# Redesigning a minibinder against a McrBC restriction system component

The starting design is an 80-residue helical minibinder, and its target is a component of the McrBC 5-methylcytosine restriction system.

Target sequence: MDFLDEQRMCRLYEKFILEYYKKEHPEIKAAASQIPWQLDDDFNEMLPIMQTDIMLSHAGKTLIIDAKYYKHSLQQQYDSYSVHSGNLYQIFTYVKNKEVELKNQEHESVSGMLLYAKTKETVYPDHEYKMSGNTIAVRTLDLDKDFTEIKKQLDGIAEKYLSNYK

Starting binder sequence: SILEKIDELVKEISSLNVDEEDVSYVEYFLTVEIIRMFGNYKISLEELAKLLIEAMSKYGDKNVKIAKEFVQEFKREARR

The predicted pose of the binder on its target:
């Protein structure tokens, strides 16, 4: 398998999700965003920029989506009882830093989601976790359906996590 | 075969009932189908793009022209 091809497909998948929400849900603020590190002091030299590809905001709720595409290796990981730990570390870090950023503003919640692309008839994880006061979801977008059914899945995500949407 | 799936895809794109304001819809549909074909077949992205462009070049309608430009732009991208 060409590793660069998998990365390109992941970027295409992320772009699709972001543009879908921008176009089809104009009441949702959908963007790629930088998330500043929430530090206890003013010393931030040499810290890398945290960049999320998909951040959805509506009605005081924020959902950070990390869209993942793997041609086949995730299924073995799922069968061996774990999501990739790096993916969990990343989404948790984004959510906690965003939660702290918003604590002095009107906001209700910050949630995170790992959204895996499914292109074959295989079972992927579909779980929610409560991690230190935040919801971290691991979901699957089933791309092996008609486009109408794919839209329903994306609309359902917005409804569930951004509350009172629609 | 993948060639049959590509031919079916291009025909389906050509038949989409899409307003001028819905250029994004052609791109959404094509995006999903590219992801599905890459996942379901042993094919490189470069070869998939080549086959798509070849099949699309047989059509002259607006939808397929939009799709062809999208694939050509995608093929040119080499960086994140």
């Amino acid at each position: 398998m060409d590793f660069l091809d998998e990365q390109r497909m992941c970027r295409l998948y992320e772009k699709f999700i972001l543009e879908y929400y921008k176009k089809e849900h104009p009441e949702i603020k959908a963007a790629a965003s930088q998330i500043p590190w929430q530090l206890d002091d003013d010393f931030n030299e040499m810290l890398p920029i945290m960049q999320t590809d998909i951040m959805l905001s509506h009605a005081g709720k924020t959902l950070i989506i990390d869209a993942k595409y793997y041609k086949h290796s995730l299924q073995q990981q799922y069968d061996s009882y774990s999501v990739h730990s790096g993916n969990l570390y990343q989404i948790f870090t984004y959510v906690k830093n965003k939660e702290v950023e918003l604590k002095n503003q009107e906001h209700e919640s910050v949630s995170g989601m790992l959204l895996y692309a499914k292109t074959k008839e295989t079972v992927y994880p579909d779980h929610e976790y409560k991690m230190s006061g935040n919801t971290i979801a691991v979901r699957t977008l089933d791309l092996d359906k008609d486009f109408t059914e794919i839209k329903k899945q994306l609309d359902g995500i917005a409804e569930k996590y951004l509350s009172n949407y629609k | 075969s993948i060639l049959e799936k590509i031919d079916e895809l291009v025909k389906e794109i050509s038949s989409l009932n899409v307003d001028e304001e819905d250029v994004s819809y052609v791109e959404y549909f094509l995006t999903v189908e590219i992801i599905r074909m890459f996942g379901n077949y042993k094919i490189s992205l470069e070869e998939l793009a080549k086959l798509l462009i070849e099949a699309m070049s047989k059509y002259g309608d607006k939808n397929v022209k939009i799709a062809k430009e999208f694939v050509q732009e995608f093929k040119r991208e080499a960086r994140r």

The binder lays its second helix across a largely helical face of the target. Binder Tyr28, Thr31, Val32 and Ile35 cover a hydrophobic patch that includes target Met9, Leu12, Phe16 and Phe147. At the edges, binder Asp22 and Arg36 form salt bridges with target Lys23 and Asp144, respectively.

Every structure and binding effect here is a computed prediction, however plausible, and none is measured. Each variant is built on the current lead and compared with it. Swapped residues always belong to the binder, and the residues they touch belong to the target.

## Ile35 to Val, Gly39 to Phe, Glu46 to Ile

Ile35, in helix 2, rests against target Met9, Tyr13, Tyr69 and Leu143. Gly39 grazes the loops around Tyr69 and Lys120, and Glu46, in helix 3, has no steady partner. Predicted affinity is far lower, and the complex cannot be modelled reliably. A phenyl ring may not fit where glycine sat, though no swap is tested alone.

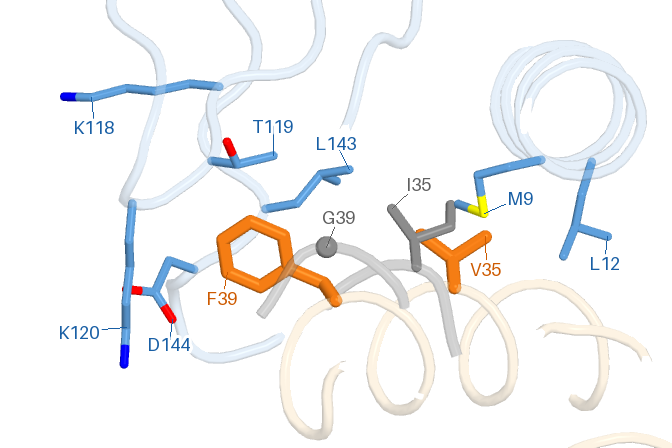
Ile35 to Val and Gly39 to Phe near target Met9, Lys120 and Leu143, with old side chains gray, new ones orange and target residues blue. The close-ups each come from a single predicted structure, whose polar contacts are dashed; the text counts only contacts that most of the models share.

## Ser24 to Gln, Thr31 to Leu

Both swaps lie in helix 2, where Ser24 brushes target Lys23 and Thr31 sits against Leu12 and Phe16. The variant is a poorer predicted binder, with no dependable placement on the target. Leucine could be too large for the close approach at position 31.

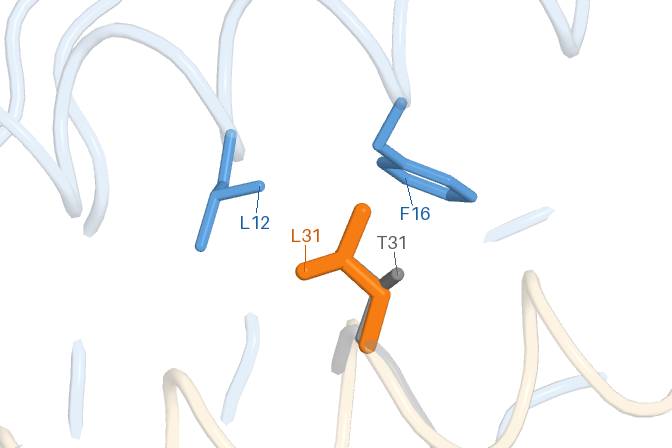
Thr31 to Leu, with target Leu12 and Phe16.

## Asp22 to Val, Phe29 to Trp, Lys42 to Gln

Asp22 makes its salt bridge to target Lys23 from a loop, while Phe29 and Lys42 only skim Phe147 and Lys71, respectively. Predicted affinity is essentially unchanged. The salt bridge disappears, and Trp29 and Gln42 remain marginal. Binder Ser24 now meets Lys23 and Arg36 hydrogen-bonds to the Lys145 backbone, which may offset the loss.

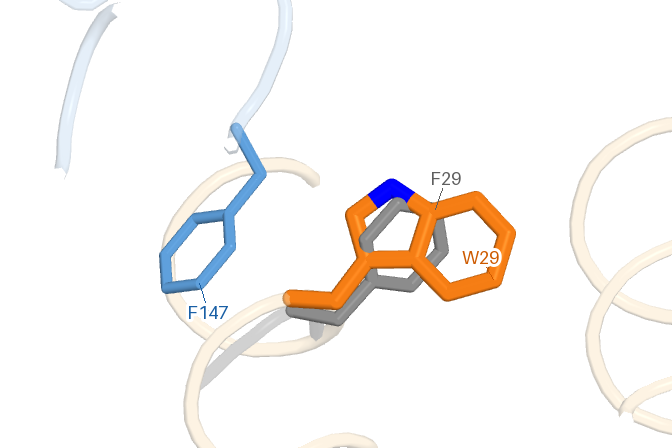
Phe29 to Trp beside target Phe147.

## Phe38 to Trp, Phe74 to Val

Phe38, late in helix 2, contacts target Asp5, Met9, Tyr69 and Lys71, and Phe74 reaches Leu12 from helix 4. The variant is a comparable predicted binder. Trp38 keeps those partners, adds Glu6 and hydrogen-bonds to Asp5, while Val74 falls away from Leu12. Gain and loss may cancel.

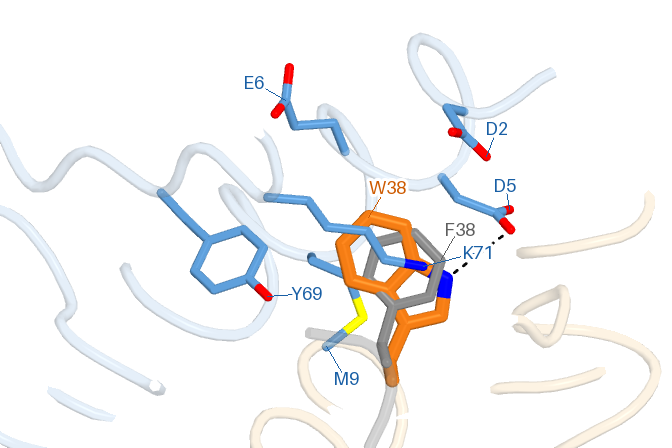
Phe38 to Trp among target Asp5, Glu6, Met9, Tyr69 and Lys71.

## Tyr28 to Ile, Tyr41 to Gln, Ser44 to Lys

Tyr28 spans target Phe16, Glu19, Tyr20, Lys23 and Phe147, hydrogen-bonding to the Glu19 backbone. In the loop after helix 2, Tyr41 bonds through its backbone to Lys71, and Ser44 lies near Asp5. Predicted affinity is lower, and the binder's position becomes uncertain. Branched isoleucine may sit awkwardly at 28, but either loop swap could be responsible.

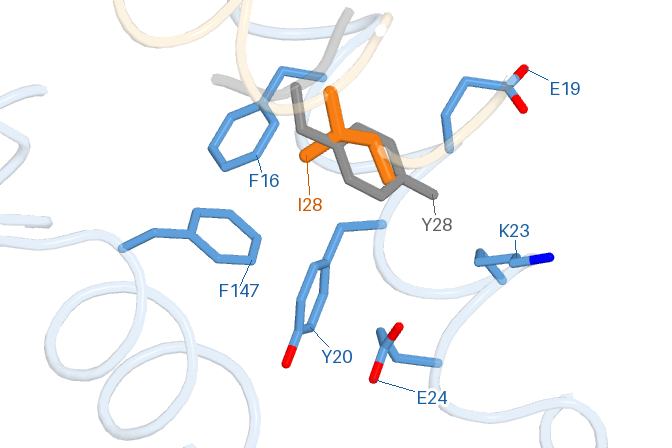
Tyr28 to Ile, with target Phe16, Glu19, Tyr20, Lys23 and Phe147.

## Asp22 to Tyr, Ser24 to Trp, Phe29 to Tyr

Asp22 pairs with target Lys23, Ser24 brushes the same lysine, and Phe29 skims Phe147. Predicted affinity holds about level. Trp24 settles against Lys23 and Glu24, but neither new tyrosine finds a steady partner, and binder Tyr28 loses Lys23. Extra aromatic bulk at this rim seems to trade one contact for another.

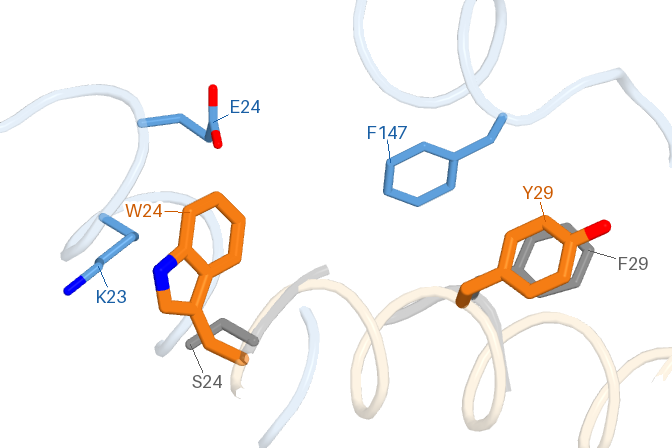
Ser24 to Trp and Phe29 to Tyr, with target Lys23, Glu24 and Phe147.

## Thr31 to Ser, Arg36 to Lys

Thr31 touches target Leu12 and Phe16. Arg36 lies against Leu143, hydrogen-bonds to its backbone and pairs with Asp144. The variant is a better predicted binder and becomes the current lead, with both swaps carried forward. Ser31 retains only Leu12, and Lys36 only the packing against Leu143, but binder Ile35 now reaches Leu12. Removing threonine's methyl group may let the helix settle closer.

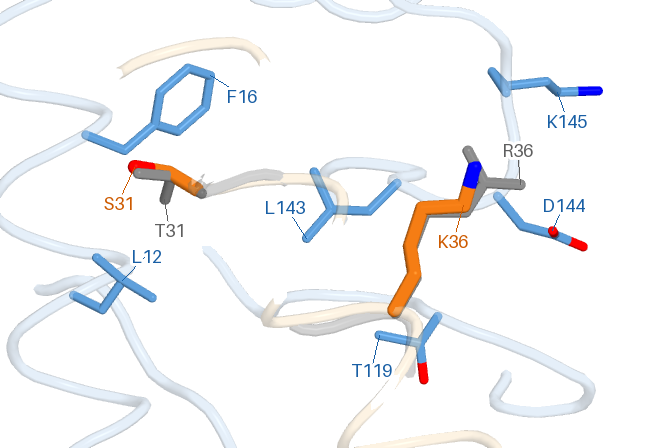
Thr31 to Ser and Arg36 to Lys, with target Leu12, Phe16, Leu143 and Asp144.

## Ser31 to Thr, Phe38 to Tyr, Gly39 to Ala

Ser31 meets target Leu12, Phe38 lies among Asp5, Met9, Tyr69 and Lys71, and Gly39 grazes Thr119 and its surroundings. This combination has lower predicted affinity. Thr31 regains Phe16, Tyr38 keeps the ring's partners and Ala39 touches Thr119, yet binder Ile35 loses Leu12. Added methyl groups at 31 and 39 may prop the helix away.

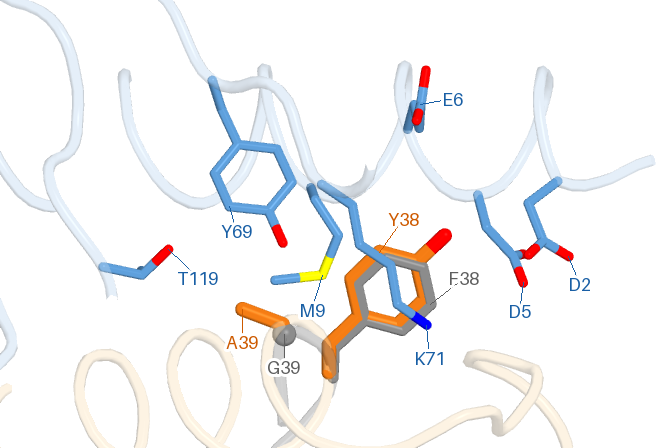
Phe38 to Tyr and Gly39 to Ala near target Asp5, Met9, Tyr69 and Thr119.

## Tyr25 to Met, Ile34 to Met, Ile35 to Thr

Along helix 2, Tyr25 contacts target Phe147, Ile34 covers Met9 and Leu12, and Ile35 fills the hydrophobic center. The result is a much poorer predicted binder. Met25 makes only glancing contact, Met34 loses Met9, and Thr35 gives up Met9, Leu12 and Tyr13 despite gaining a backbone hydrogen bond to Tyr69. Uncovering Met9 and placing a hydroxyl in a nonpolar site are likely costs.

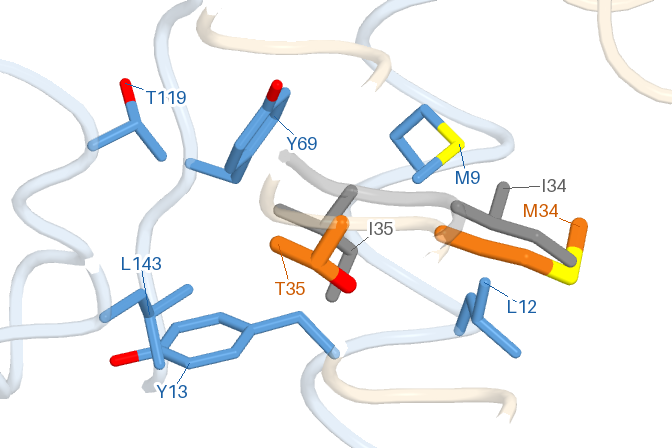
Ile34 to Met and Ile35 to Thr, with target Met9, Leu12, Tyr13 and Tyr69.

## Lys36 to Gln, Phe38 to Tyr, Ser44 to Lys

Lys36 leans on target Leu143, Phe38 has its ring contacts and a backbone hydrogen bond to Lys71, and Ser44 just reaches Asp5. Predicted affinity comes out lower. Gln36 adds a hydrogen bond to the Leu143 backbone, Tyr38 loses the one to Lys71, and Lys44 stays peripheral. Removing positive charge near target Asp144 may contribute.

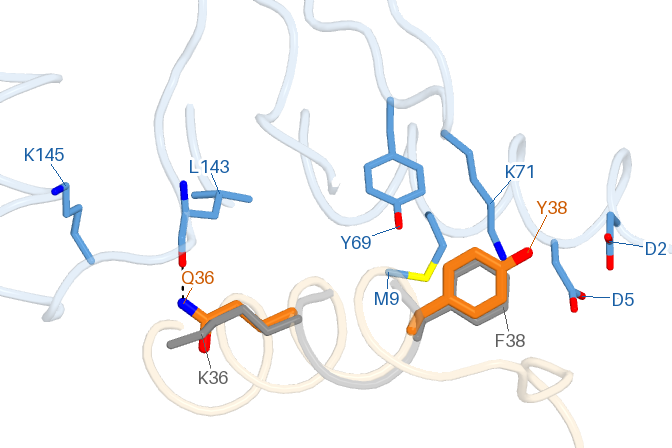
Lys36 to Gln and Phe38 to Tyr, with target Tyr69, Lys71 and Leu143.

## Phe29 to Trp, Val32 to Ile, Asn40 to Tyr

Val32 sits on target Phe16 and Phe147, while Phe29 and Asn40 lightly touch Phe147 and Lys120, respectively. These swaps give a poorer predicted binder. Trp29 and Tyr40 firm up their contacts, and Ile32 extends to Leu143, but binder Ile35 loses that leucine. Extra bulk at 32 may displace its neighbor.

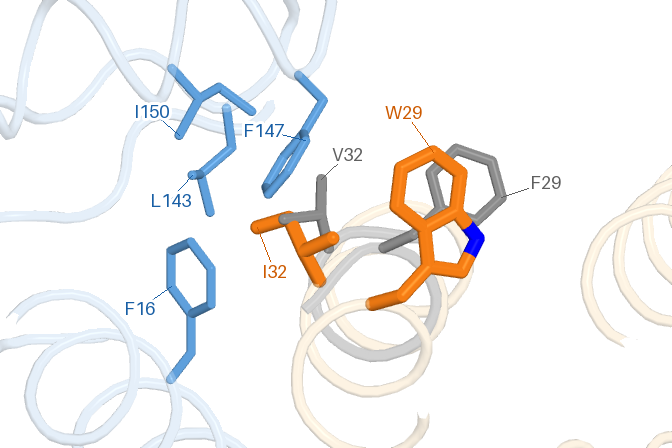
Phe29 to Trp and Val32 to Ile, with target Phe16, Leu143 and Phe147.

## Tyr28 to Phe, Ile35 to Val, Arg79 to Tyr

Tyr28 spreads over the target's Phe16 region and bonds to the Glu19 backbone, Ile35 occupies the center, and Arg79, in helix 4, grazes Arg8. Predicted affinity is much lower, and no trustworthy complex emerges. Phenylalanine keeps the bulk at 28 without the hydroxyl, perhaps a bad trade while position 35 also shrinks.

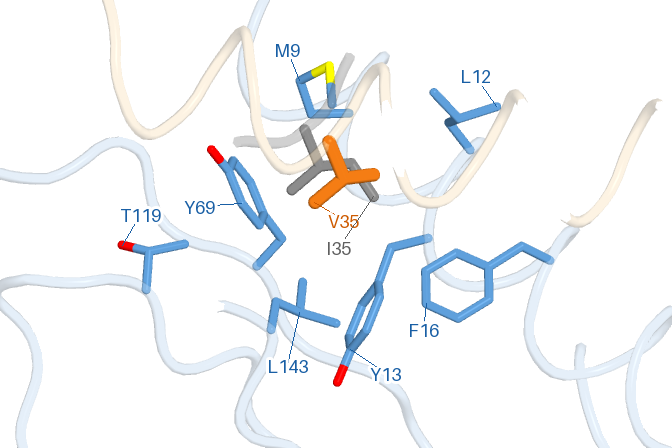
Ile35 to Val among target Met9, Leu12, Tyr13, Tyr69 and Leu143.

## Glu21 to Asp, Ser24 to Asp, Ala78 to Val

Glu21 passes close to target Lys23, and Ser24 rests against it. Ala78, in helix 4, contacts Arg8 and hydrogen-bonds to it through the backbone. There is no real change in predicted affinity. Each replacement keeps the same contacts, which probably explains the tie, and the current lead stays.

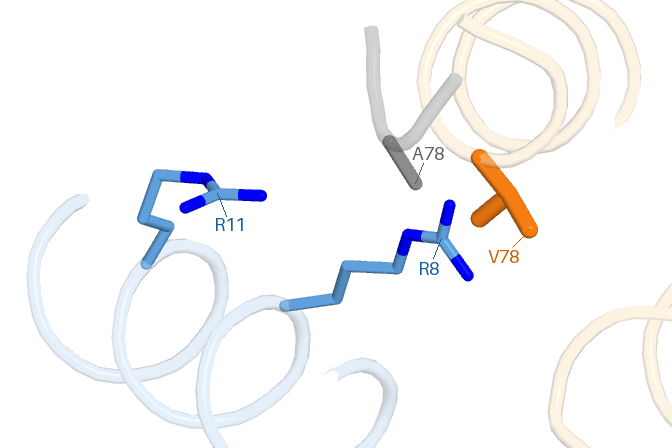
Ala78 to Val near target Arg8 and Arg11.

## Val32 to Ile, Ile34 to Val, Glu77 to Arg

Val32 contacts target Phe16 and Phe147, Ile34 covers Met9 and Leu12, and Glu77 lies loosely by Arg11 and Lys15. The variant is a far poorer predicted binder. Ile32 reaches Leu143 and Ile150, and binder Ile35 again loses Leu143. Val34 loses Met9, and Arg77 brings positive charge near Lys15. Crowding, lost packing and repulsion could all contribute.

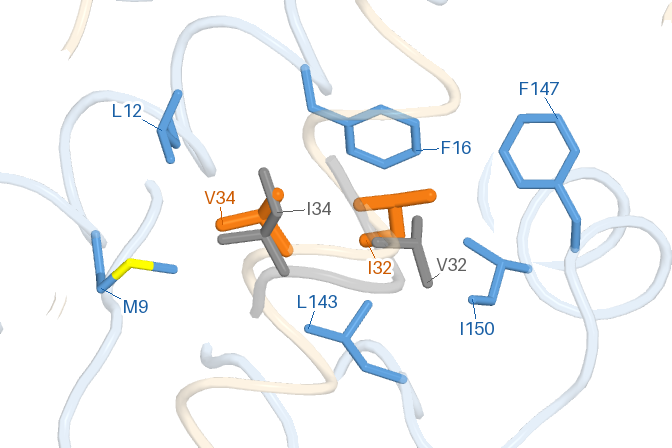
Val32 to Ile and Ile34 to Val, with target Met9, Leu12, Phe16 and Leu143.

## Phe29 to Ile, Asn40 to Lys, Ala78 to Val

Phe29 and Asn40 only skim target Phe147 and Lys120, respectively, and Ala78 holds Arg8. Predicted affinity is higher, so these swaps pass into the current lead. Ile29 packs against Phe147, Val78 moves from Arg8 to Leu4, and binder Ser31 gains Phe16, while Lys40 has no steady partner. The binder appears to have shifted, possibly because a compact side chain at 29 fits better than a ring.

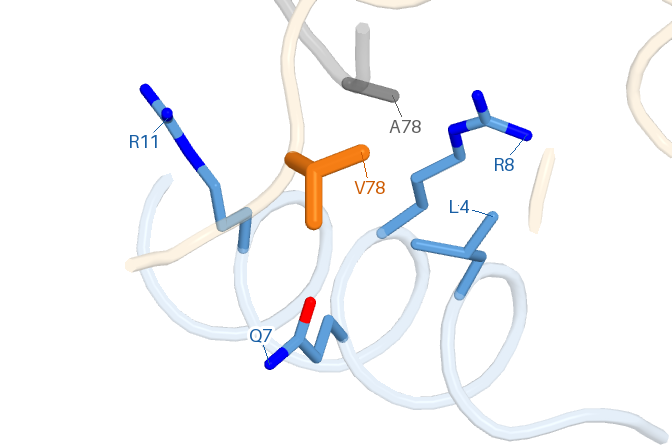
Ala78 to Val, with target Leu4, Gln7, Arg8 and Arg11.

## Ser24 to Asp, Tyr28 to Gly, Phe38 to Tyr

In the current lead, Ser24 contacts target Glu19 and Lys23, Tyr28 spans the Phe16 region and hydrogen-bonds to Glu24, and Phe38 touches Met1 and Met9. The variant is a better predicted binder, and all its swaps are kept. Asp24 pairs with Lys15, though it lies near the like-charged Glu19. Gly28 makes little contact, binder Tyr25 takes over the bond to Glu24, and Tyr38 hydrogen-bonds to Asp5.

Removing the side chain at 28 may allow a close approach that isoleucine and phenylalanine would block. Asp24 and Tyr38 appeared earlier without a gain, so any benefit probably depends on context.

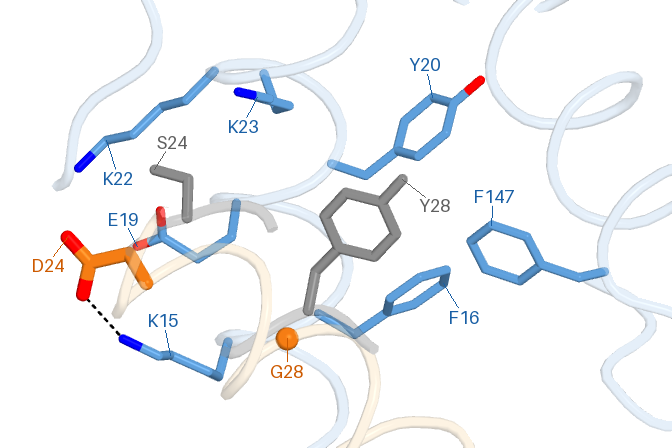
Ser24 to Asp and Tyr28 to Gly near target Lys15, Phe16, Glu19 and Lys23.

## Glu12 to Ile, Asp22 to Glu, Ile35 to Val

Glu12, in helix 1, has no steady partner, Asp22 now only grazes target Lys23, and Ile35 contacts Met9, Leu12, Tyr13 and Tyr69. Predicted affinity is higher, and this variant becomes the current lead. Ile12 stays clear of the target, while the longer Glu22 forms a salt bridge with Lys23. Val35 keeps isoleucine's partners, and binder Val32 and Lys36 gain Leu143. Valine at 35 featured in large earlier losses, so it may suit only the repositioned helix, or its companion swaps caused those losses.

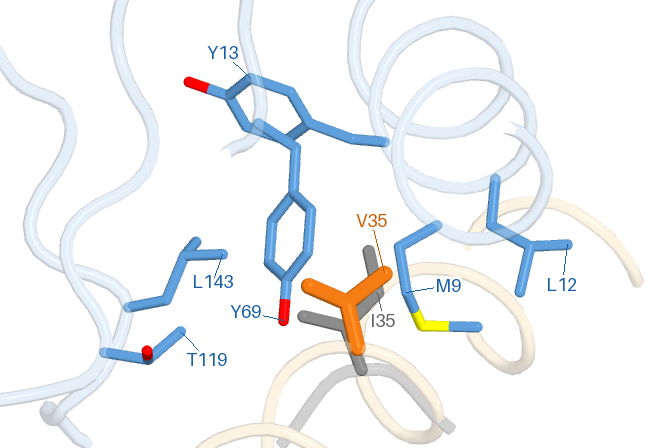
Ile35 to Val, with target Met9, Leu12, Tyr13 and Tyr69.

## Val32 to Gly, Glu33 to Gly, Leu45 to Ala

Val32 contacts target Phe16 and Leu143, Glu33 has no steady partner, and Leu45, in helix 3, touches Asp5 and Met9. The outcome is a better predicted binder, and the swaps are retained. The glycines barely meet the target, and Ala45 keeps only Asp5. Binder Leu9 and Ile12 now reach Phe147 as Ile29 leaves it, and Ile34 gains Met9, though Tyr38 loses its hydrogen bond to Asp5. Trimming helix 2 seems to open room for Phe147 to meet helix 1.

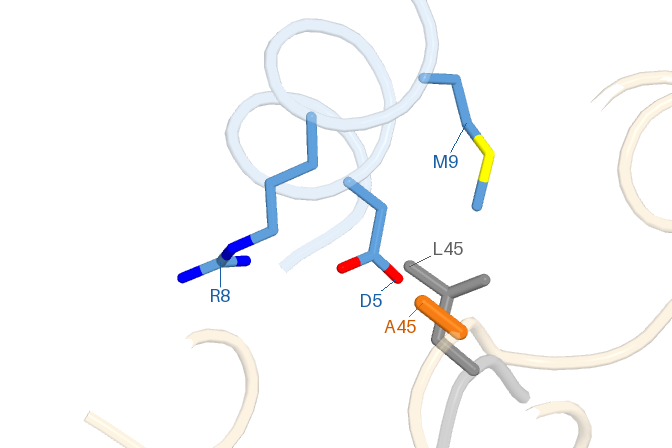
Leu45 to Ala near target Asp5, Arg8 and Met9.

## The final design and what the target wants

That last variant is the best overall, with far higher predicted affinity than the start and a confidently modelled interface.

Final binder sequence: SILEKIDELVKIISSLNVDEEEVDYVEGILSGGIVKMYGKYKISAEELAKLLIEAMSKYGDKNVKIAKEFVQEFKREVRR

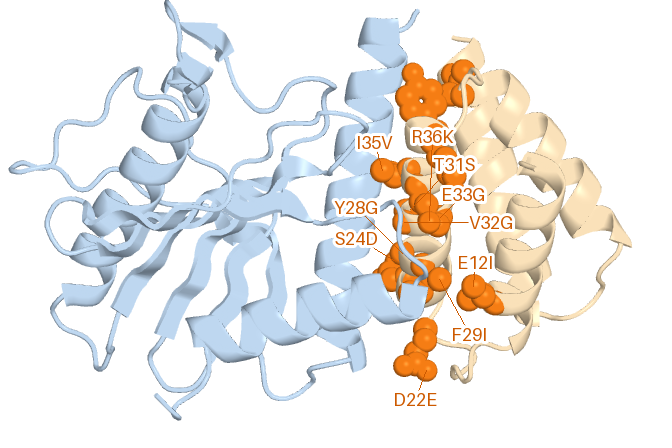
The whole final complex, with the target pale blue, the binder pale orange and side chains that differ from the start as orange spheres.

The predictions favor a hydrophobic center. Binder Ile34 and Val35 cover target Met9 and Leu12, with Val35 also reaching Tyr13, Tyr69 and Leu143. An aromatic ring at binder position 38 lies against Met9 and Tyr69. Binder Ile29 meets target Phe16, binder Leu9 and Ile12 meet Phe147, and binder Phe70, Phe74 and Val78 extend the packing around target Leu12 and Arg8.

Around that center, they favor small residues at binder positions 28, 31, 32 and 39, although glycine can destabilize a helix. At the rim they favor complementary charge: binder Glu22 for target Lys23, binder Asp24 and Glu27 for Lys15, and binder Lys40 for Asp144. Binder Lys36 hydrogen-bonds to the backbone of that same target loop.

The predictions disfavor added bulk at binder positions 31, 32 and 39, a polar residue at 35, lost coverage of target Met9, and positive charge facing target Lys15. Because swaps always came in groups, these preferences are inferences, and they may hold only alongside the neighboring changes.